The target is sulfiredoxin.

Target sequence: MLKTSRLIYLSRRMTSIHAGNITEVHEMPFSEIIRPFKPELDEKKVKSLMKTLSDPETADQVPPIDVLWITGREGGNYYYSFGGCHRYTAHQRLKSEFVKVKLVKSTVQDLRCYLGSSTPDLK

Starting nanobody sequence, with residues numbered sequentially along the chain: QVQLVESGGGLVQAGGSLRLSCAASGRTLSDLYIGWFRQAQGKEREFVATILWRSGRTYYTNSVKGRFTISRDDATNTVYLQMNSLKPEDTAIYYCAAGDLSRLSSLRREEGYDYWGQGTQVTVSS

Predicted starting complex, target first:
Amino acid sequence: MLKTSRLIYLSRRMTSIHAGNITEVHEMPFSEIIRPFKPELDEKKVKSLMKTLSDPETADQVPPIDVLWITGREGGNYYYSFGGCHRYTAHQRLKSEFVKVKLVKSTVQDLRCYLGSSTPDLK
Amino acid sequence: QVQLVESGGGLVQAGGSLRLSCAASGRTLSDLYIGWFRQAQGKEREFVATILWRSGRTYYTNSVKGRFTISRDDATNTVYLQMNSLKPEDTAIYYCAAGDLSRLSSLRREEGYDYWGQGTQVTVSS
């Protein structure tokens, strides 16, 4: 069950929660993330992130990408990303199969804040 | 309510091949991923491979990449695991498992799978 109040990193998993808060980071298939917007990139930042991600001793320093987890009107599941364009692009160029994410349970209404009238009918 | 029935296990020589089948029934598969876990004696059950039904995208644990191929047949609702270049360390009970896309962040873990078959033994002799 979800534990609330001081927890921004809420998780329904068996992860323990205590003073100081423990955040669960998930790994999901990179190719299942929908990214509708063309990024504006600083190529030096992308290359630096690729180097950091490629070294197992430093890879954990890269923060997880925020991903909106949206349930459609017929129960479908959709995973959208809007922030973290440099991290997203670094993973894309490295051809990562899985990526660390922070899932943010969200609604179609939340998605509309990004996509406006272009928001698809998510089933 | 998904029923999974495995078949195709058996005894095979190292370097040989087997094909496992998993027939799925009970609901529309389009929102599921179906794959395989295995458990060697005395070890934890581990992820092997999975296929997302709708997209056809596949994912493998590193130790089987290039040797195992997962595929699906939409007409028969069956998932196959073609296992080539088998090694003694591939010996295990192989379980077919299915999960819903709502659990996609646990694709490589048992927690991502709600439905399980009874398992089929694969034994690779030296």

All structures and effects on binding described here are computed estimates, and none has been tested experimentally.

## Design 1: Tyr59Ser

Compared with the starting nanobody, the Tyr59Ser variant is predicted to bind far worse. Tyr59, in the binder's CDR2, rests against target Pro29 and Phe98 and forms a hydrogen bond with target Ser31. With serine there, no reliable bound structure emerges. Serine keeps a hydroxyl but has neither the ring nor the reach of tyrosine, so it probably leaves this nonpolar patch uncovered.

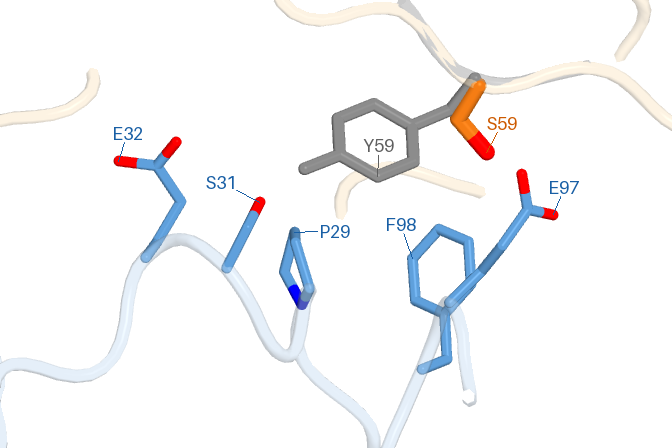
Tyr59Ser laid onto the earlier pose, with the old side chain in gray, the new one in orange and target Pro29, Ser31 and Phe98 in blue. Dashes in these pictures mark polar contacts in a single prediction; the discussion ignores those that don't recur across predictions.

## Design 2: Ser106Asn

For Ser106Asn, predicted binding is sharply down. Ser106 lies in the binder's CDR3 and makes no lasting contact with the target, yet the asparagine variant cannot be placed with confidence. The contacts do not explain the loss, and the starting design is kept.

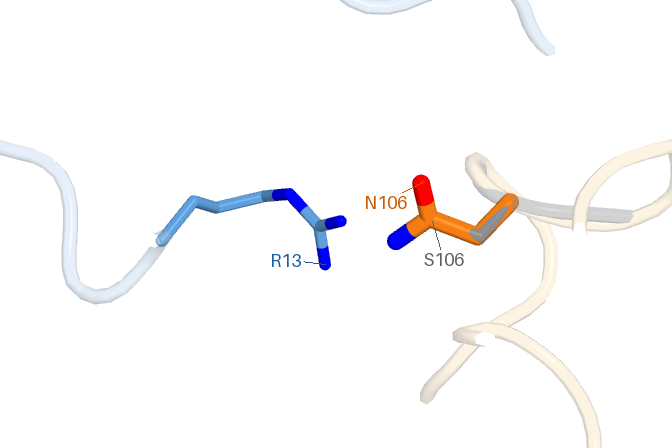
Ser106Asn laid onto the earlier pose, with target Arg13.

## Design 3: Ser106Ala

The Ser106Ala variant is expected to lose much of its affinity. This swap removes only the hydroxyl from the same CDR3 serine, but the modeled complex becomes unreliable. Since the serine has no regular partner on the target, no broken contact accounts for the result.

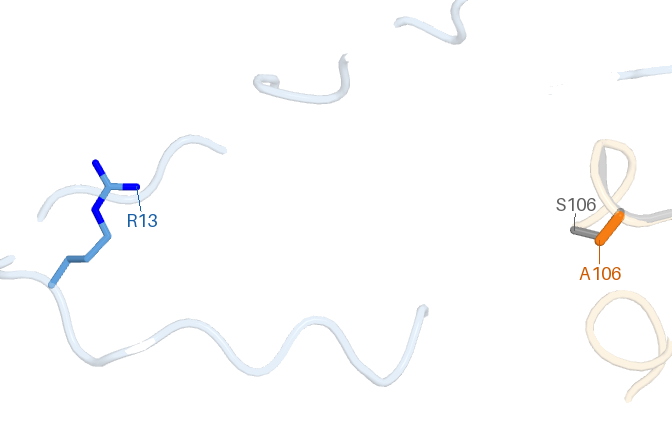
Ser106Ala, shown with target Arg13.

## Design 4: Arg108His

Arg108His brings a large predicted loss of affinity. In the binder's CDR3, Arg108 forms a salt bridge with target Glu27 and lies against target Phe98, whereas the histidine variant has no well-defined binding mode. Histidine is shorter and mostly uncharged at neutral pH, which likely makes it a poor partner for the glutamate.

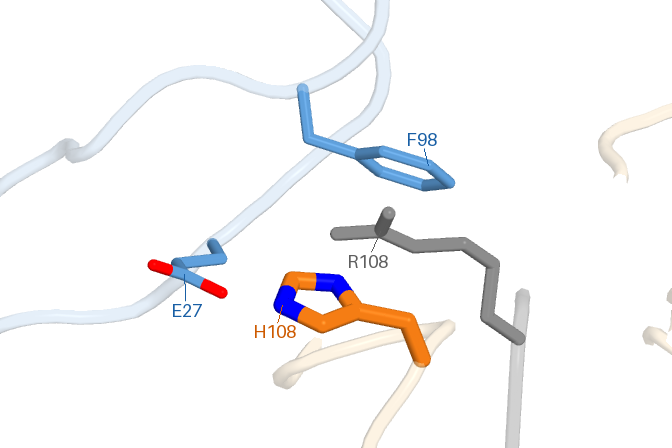
Arg108His, shown with target Glu27 and Phe98.

## Design 5: Tyr59Leu

With Tyr59Leu in place, the target is predicted to be engaged far less well than by the starting design, and the binder's position becomes uncertain. Leucine keeps this CDR2 site hydrophobic, but it cannot hydrogen bond to target Ser31 or offer a flat face to target Pro29 and Phe98. Together with the serine result, this suggests that neither a hydroxyl nor nonpolar bulk alone can stand in for tyrosine.

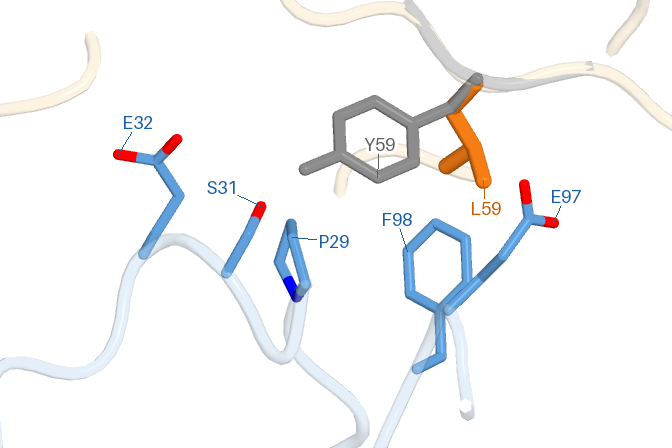
Tyr59Leu laid onto the earlier pose, with target Pro29, Ser31 and Phe98.

## Design 6: Ser55Ile

Bearing Ser55Ile, the binder is computed to bind much less strongly. Its CDR2 residue Ser55 only grazes target Glu32, and the isoleucine variant yields no dependable complex. A branched, nonpolar side chain may sit poorly beside a carboxylate, although so faint a contact is weak evidence for a cause. The starting sequence remains the best design so far.

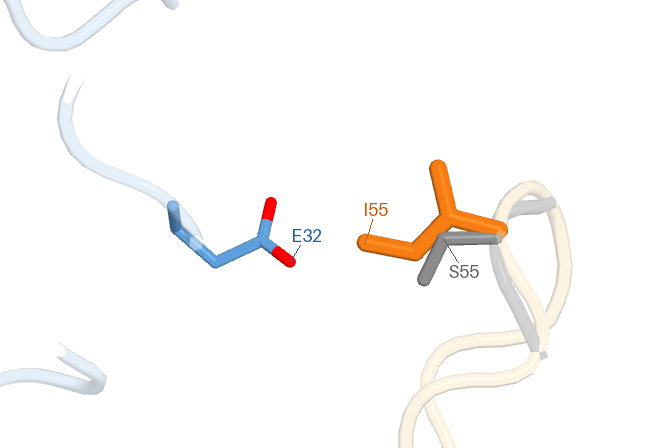
Ser55Ile laid onto the earlier pose, with target Glu32.

## Design 7: Glu111Arg

Set against the best design so far, the Glu111Arg variant is predicted to bind better. Neither residue at this CDR3 position holds a steady contact with the target, so direct interactions do not explain the gain. Longer-range electrostatics may contribute: the target site includes Glu24, Glu27, Glu32 and Glu97, and the swap replaces a negative charge with a positive one. Glu111Arg is carried forward.

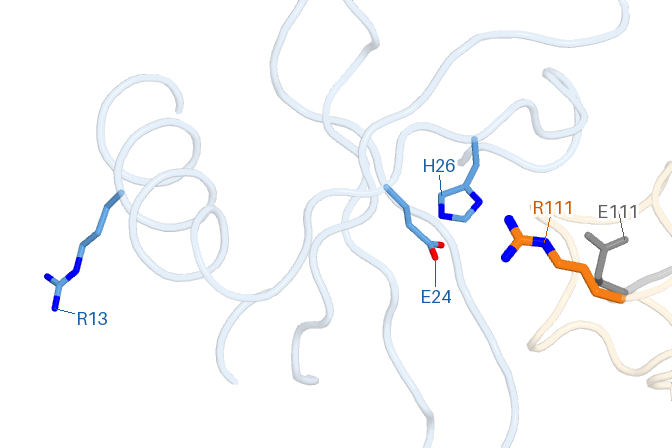
Glu111Arg, shown with target Arg13, Glu24 and His26.

## Design 8: Leu104Ala

Modeled binding is far down for Leu104Ala. Leu104, in the binder's CDR3, nestles against target Pro29, Glu32 and Tyr79. Once it is trimmed to alanine, the binder no longer settles into a clear position. A methyl group is probably too small to span these residues, leaving a gap where leucine buries nonpolar surface.

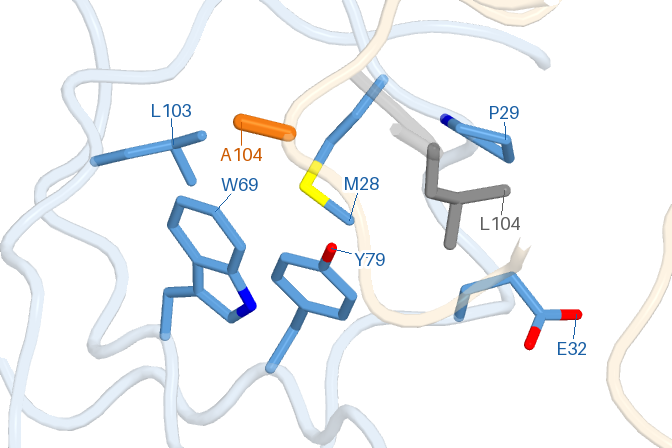
Leu104Ala laid onto the earlier pose, with target Met28, Pro29, Glu32 and Tyr79.

## Design 9: Leu52Val

The Leu52Val variant loses a great deal of predicted affinity. The binder's CDR2 residue Leu52 leans on target Glu32, and with valine there the bound arrangement is uncertain. Both side chains are hydrophobic, but valine is shorter and branches next to the backbone, so reach or shape appears to matter here.

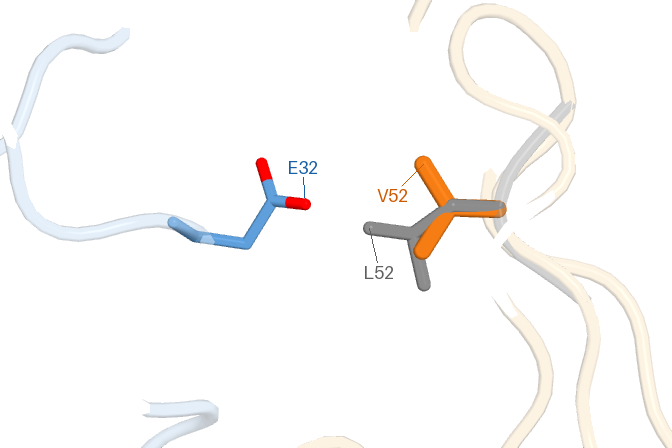
Leu52Val laid onto the earlier pose, with target Glu32.

## Design 10: Ser105Val

With Ser105Val, the binder is expected to engage the target far worse than the best design so far does. Its CDR3 residue Ser105 sits against target His26 and hydrogen bonds to it, while the valine variant gives no trustworthy complex. The swap both removes the hydroxyl and adds bulk close to the backbone, and that bulk may not fit where the loop meets the target.

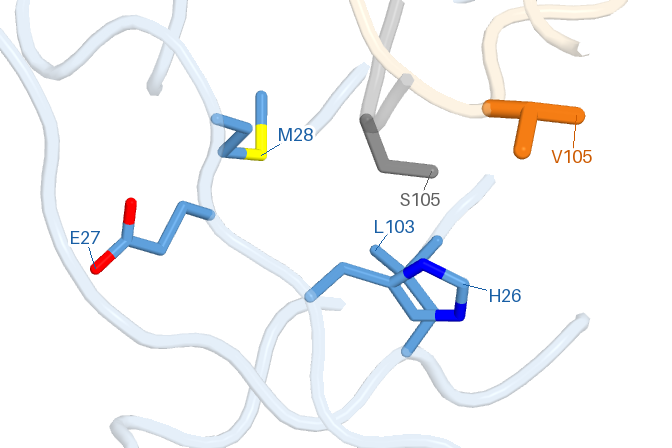
Ser105Val laid onto the earlier pose, with target His26, Glu27, Met28 and Leu103.

## Design 11: Ser102His

A binder carrying Ser102His is predicted to hold the target much more weakly. Its Ser102, in CDR3, lightly brushes target Trp69, Asn77 and Tyr79. Histidine might in principle stack with the aromatic residues, but no convincing bound structure is found. The ring may instead crowd this part of the site or distort the loop.

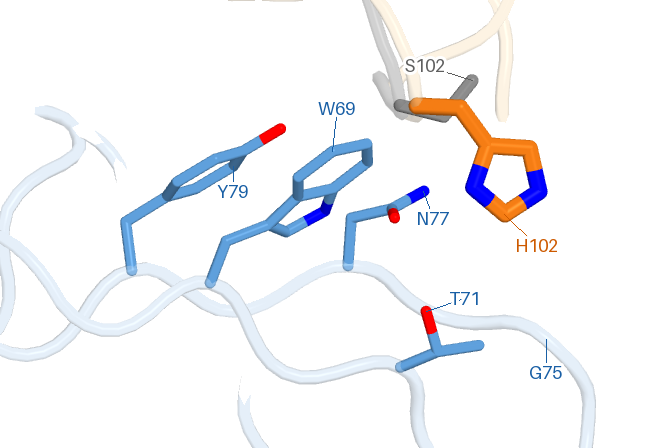
Ser102His, shown with target Trp69, Asn77 and Tyr79.

## Design 12: Ser105Ala

Bearing Ser105Ala, the binder is computed to bind with about unchanged strength. Alanine gives up the serine's hydrogen bond to target His26 but still lies against that residue. The bond therefore seems dispensable, and the loss with valine at this CDR3 position more likely reflects size or branching. With no gain from the swap, the binder keeps Ser105.

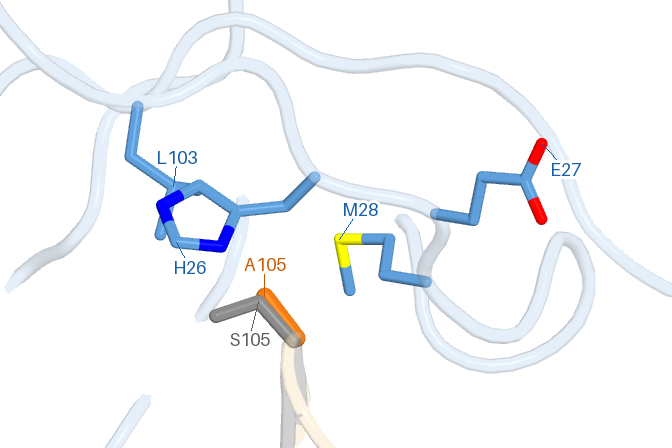
Ser105Ala, shown with target His26, Glu27, Met28 and Leu103.

## Design 13: Asp100Arg

Relative to the best design so far, modeled binding of the Asp100Arg variant is far worse. Before the swap, the binder's CDR3 residue Asp100 makes only marginal contact with target Asn77. Afterward, the binder cannot be reliably positioned. The long, positively charged side chain may be hard to accommodate near the start of the loop, but the contacts alone do not account for so large an effect.

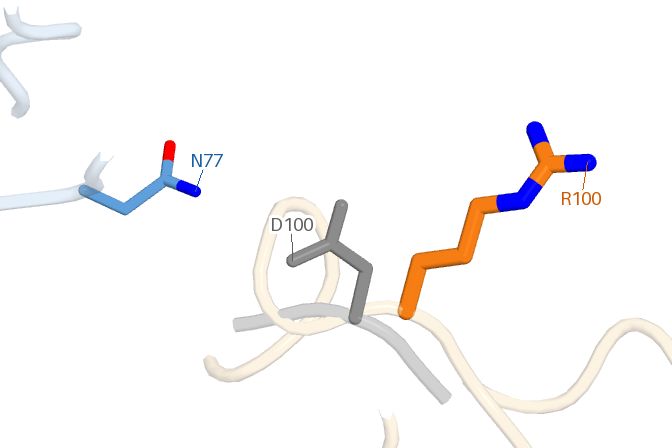
Asp100Arg, shown with target Asn77.

## Design 14: Ser106Leu

For Ser106Leu, predicted binding is sharply up. Where the CDR3 serine has no regular partner, leucine reaches target Glu24 and His26 and packs against them. Its neighbors also engage more closely: binder Leu104 and Ser105 both gain contact with target Met28, and the backbone of Ser105 forms a hydrogen bond with that of target Glu27. A hydrogen bond from binder Arg57 to target Ser31 is lost.

Leucine's nonpolar reach, which alanine and asparagine both lack, plausibly helps seat the loop along the target strand. Those earlier swaps were made without Glu111Arg, however, so the comparison is not exact. Ser106Leu is carried forward together with Glu111Arg.

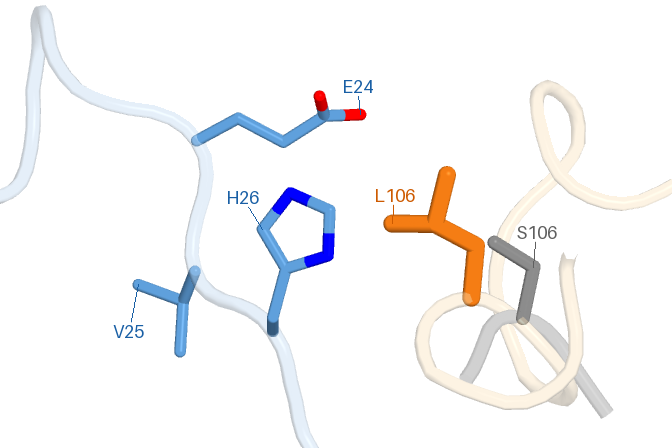
Ser106Leu, shown with target Glu24, Val25 and His26.

## Design 15: Leu104Pro

The Leu104Pro variant is predicted to lose affinity. Proline preserves this CDR3 position's contacts with target Met28 and Pro29 but gives up those with Glu32 and Tyr79, and the binder shifts. Binder Asp31 now meets target Gly76 and hydrogen bonds to target Asn77. Meanwhile, the salt bridges from binder Arg57 and Lys65 to target Glu32 and Glu97, respectively, disappear, as does the hydrogen bond from binder Tyr59 to target Ser31. Like alanine, proline probably falls short of filling leucine's space, and the new contacts appear not to compensate.

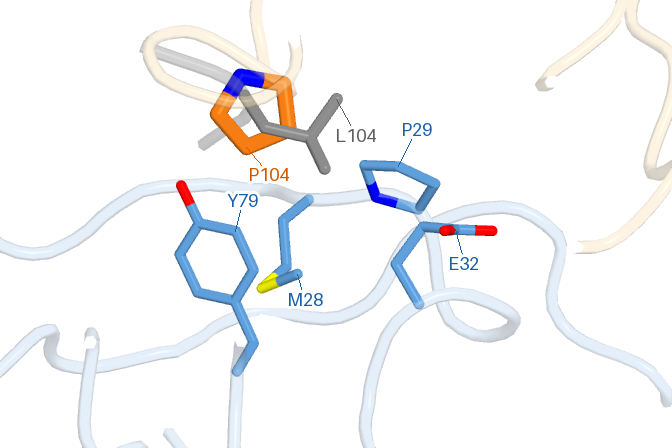
Leu104Pro, shown with target Met28, Pro29, Glu32 and Tyr79.

## Design 16: Asp100Asn

Asp100Asn leaves computed affinity roughly level. Asparagine, like aspartate, only skims target Asn77. It has nearly the same shape without the charge, which suggests that this CDR3 position does not need to be negative and that arginine is disfavored for its bulk or positive charge. The swap is not adopted.

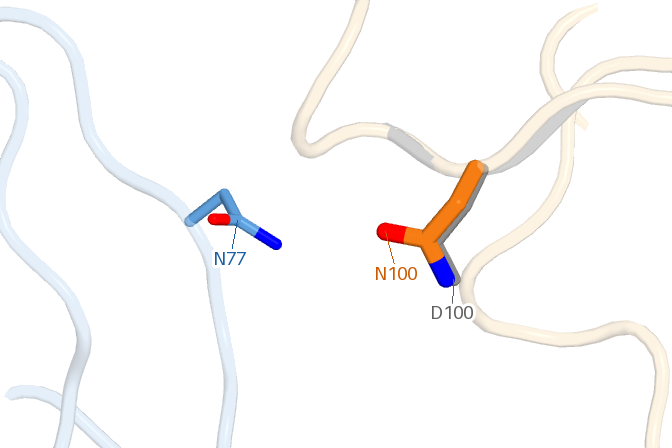
Asp100Asn, shown with target Asn77.

## Design 17: Leu107Asn

With Leu107Asn in place, modeled engagement of the target is far worse than for the best design so far. The binder's CDR3 residue Leu107 rests on target Phe98, and the asparagine variant has no clear bound position. Asparagine is similar in size but polar, so it is likely a poor cover for the aromatic ring. The leucine is retained.

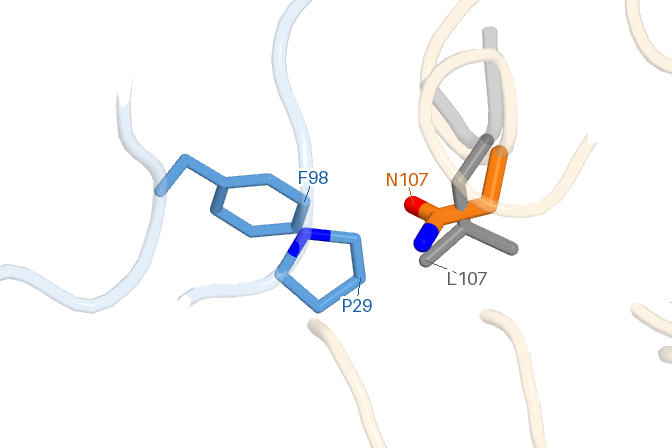
Leu107Asn laid onto the earlier pose, with target Pro29 and Phe98.

## The resulting binder

The best design overall is Ser106Leu+Glu111Arg, which has a confidently modeled interface and is predicted to bind far better than the starting nanobody. In this complex, binder Arg111 forms a salt bridge with target Glu24, a contact that is not steady when the arginine is first introduced.

Final sequence: QVQLVESGGGLVQAGGSLRLSCAASGRTLSDLYIGWFRQAQGKEREFVATILWRSGRTYYTNSVKGRFTISRDDATNTVYLQMNSLKPEDTAIYYCAAGDLSRLSLLRRERGYDYWGQGTQVTVSS

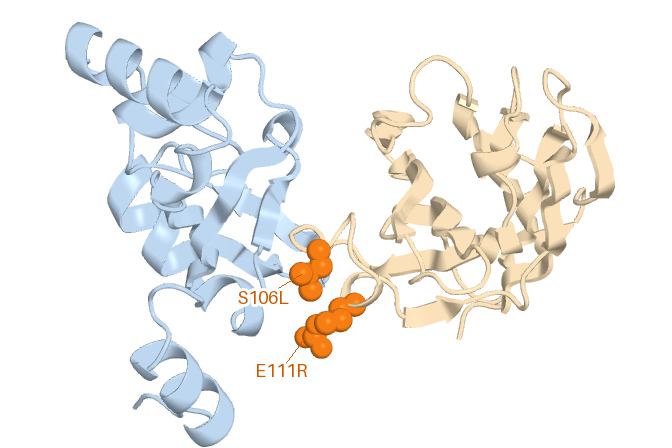
The whole final complex, with the target in pale blue, the binder in pale orange and binder side chains Leu106 and Arg111 as orange spheres.

## What sulfiredoxin wants from a binder

The predictions favor a CDR3 that lays leucines across the target: Leu104 on target Met28, Pro29, Glu32 and Tyr79, Leu106 on target Glu24 and His26, and Leu107 on target Phe98. Among them, binder position 105 is best kept small, as serine or alanine, where the loop's backbone pairs with that of target Glu27. In CDR2, the predictions favor Tyr59 against target Pro29, Ser31 and Phe98, and Leu52 against target Glu32.

Around this packing, positive side chains suit the target's glutamates. Binder Arg57, Arg108, Arg111 and framework Lys65 pair with target Glu32, Glu27, Glu24 and Glu97, respectively, although only positions 108 and 111 are probed by swaps. Binder position 100 accepts aspartate or asparagine.

The predictions disfavor shortening binder Leu52 or Leu104, replacing the ring of Tyr59, exchanging Arg108 for histidine, and placing asparagine at 106 or 107 or alanine at 106. They also disfavor the bulkier residues tried at 55, 100, 102 and 105, so a position with little target contact should not be assumed to have room to spare.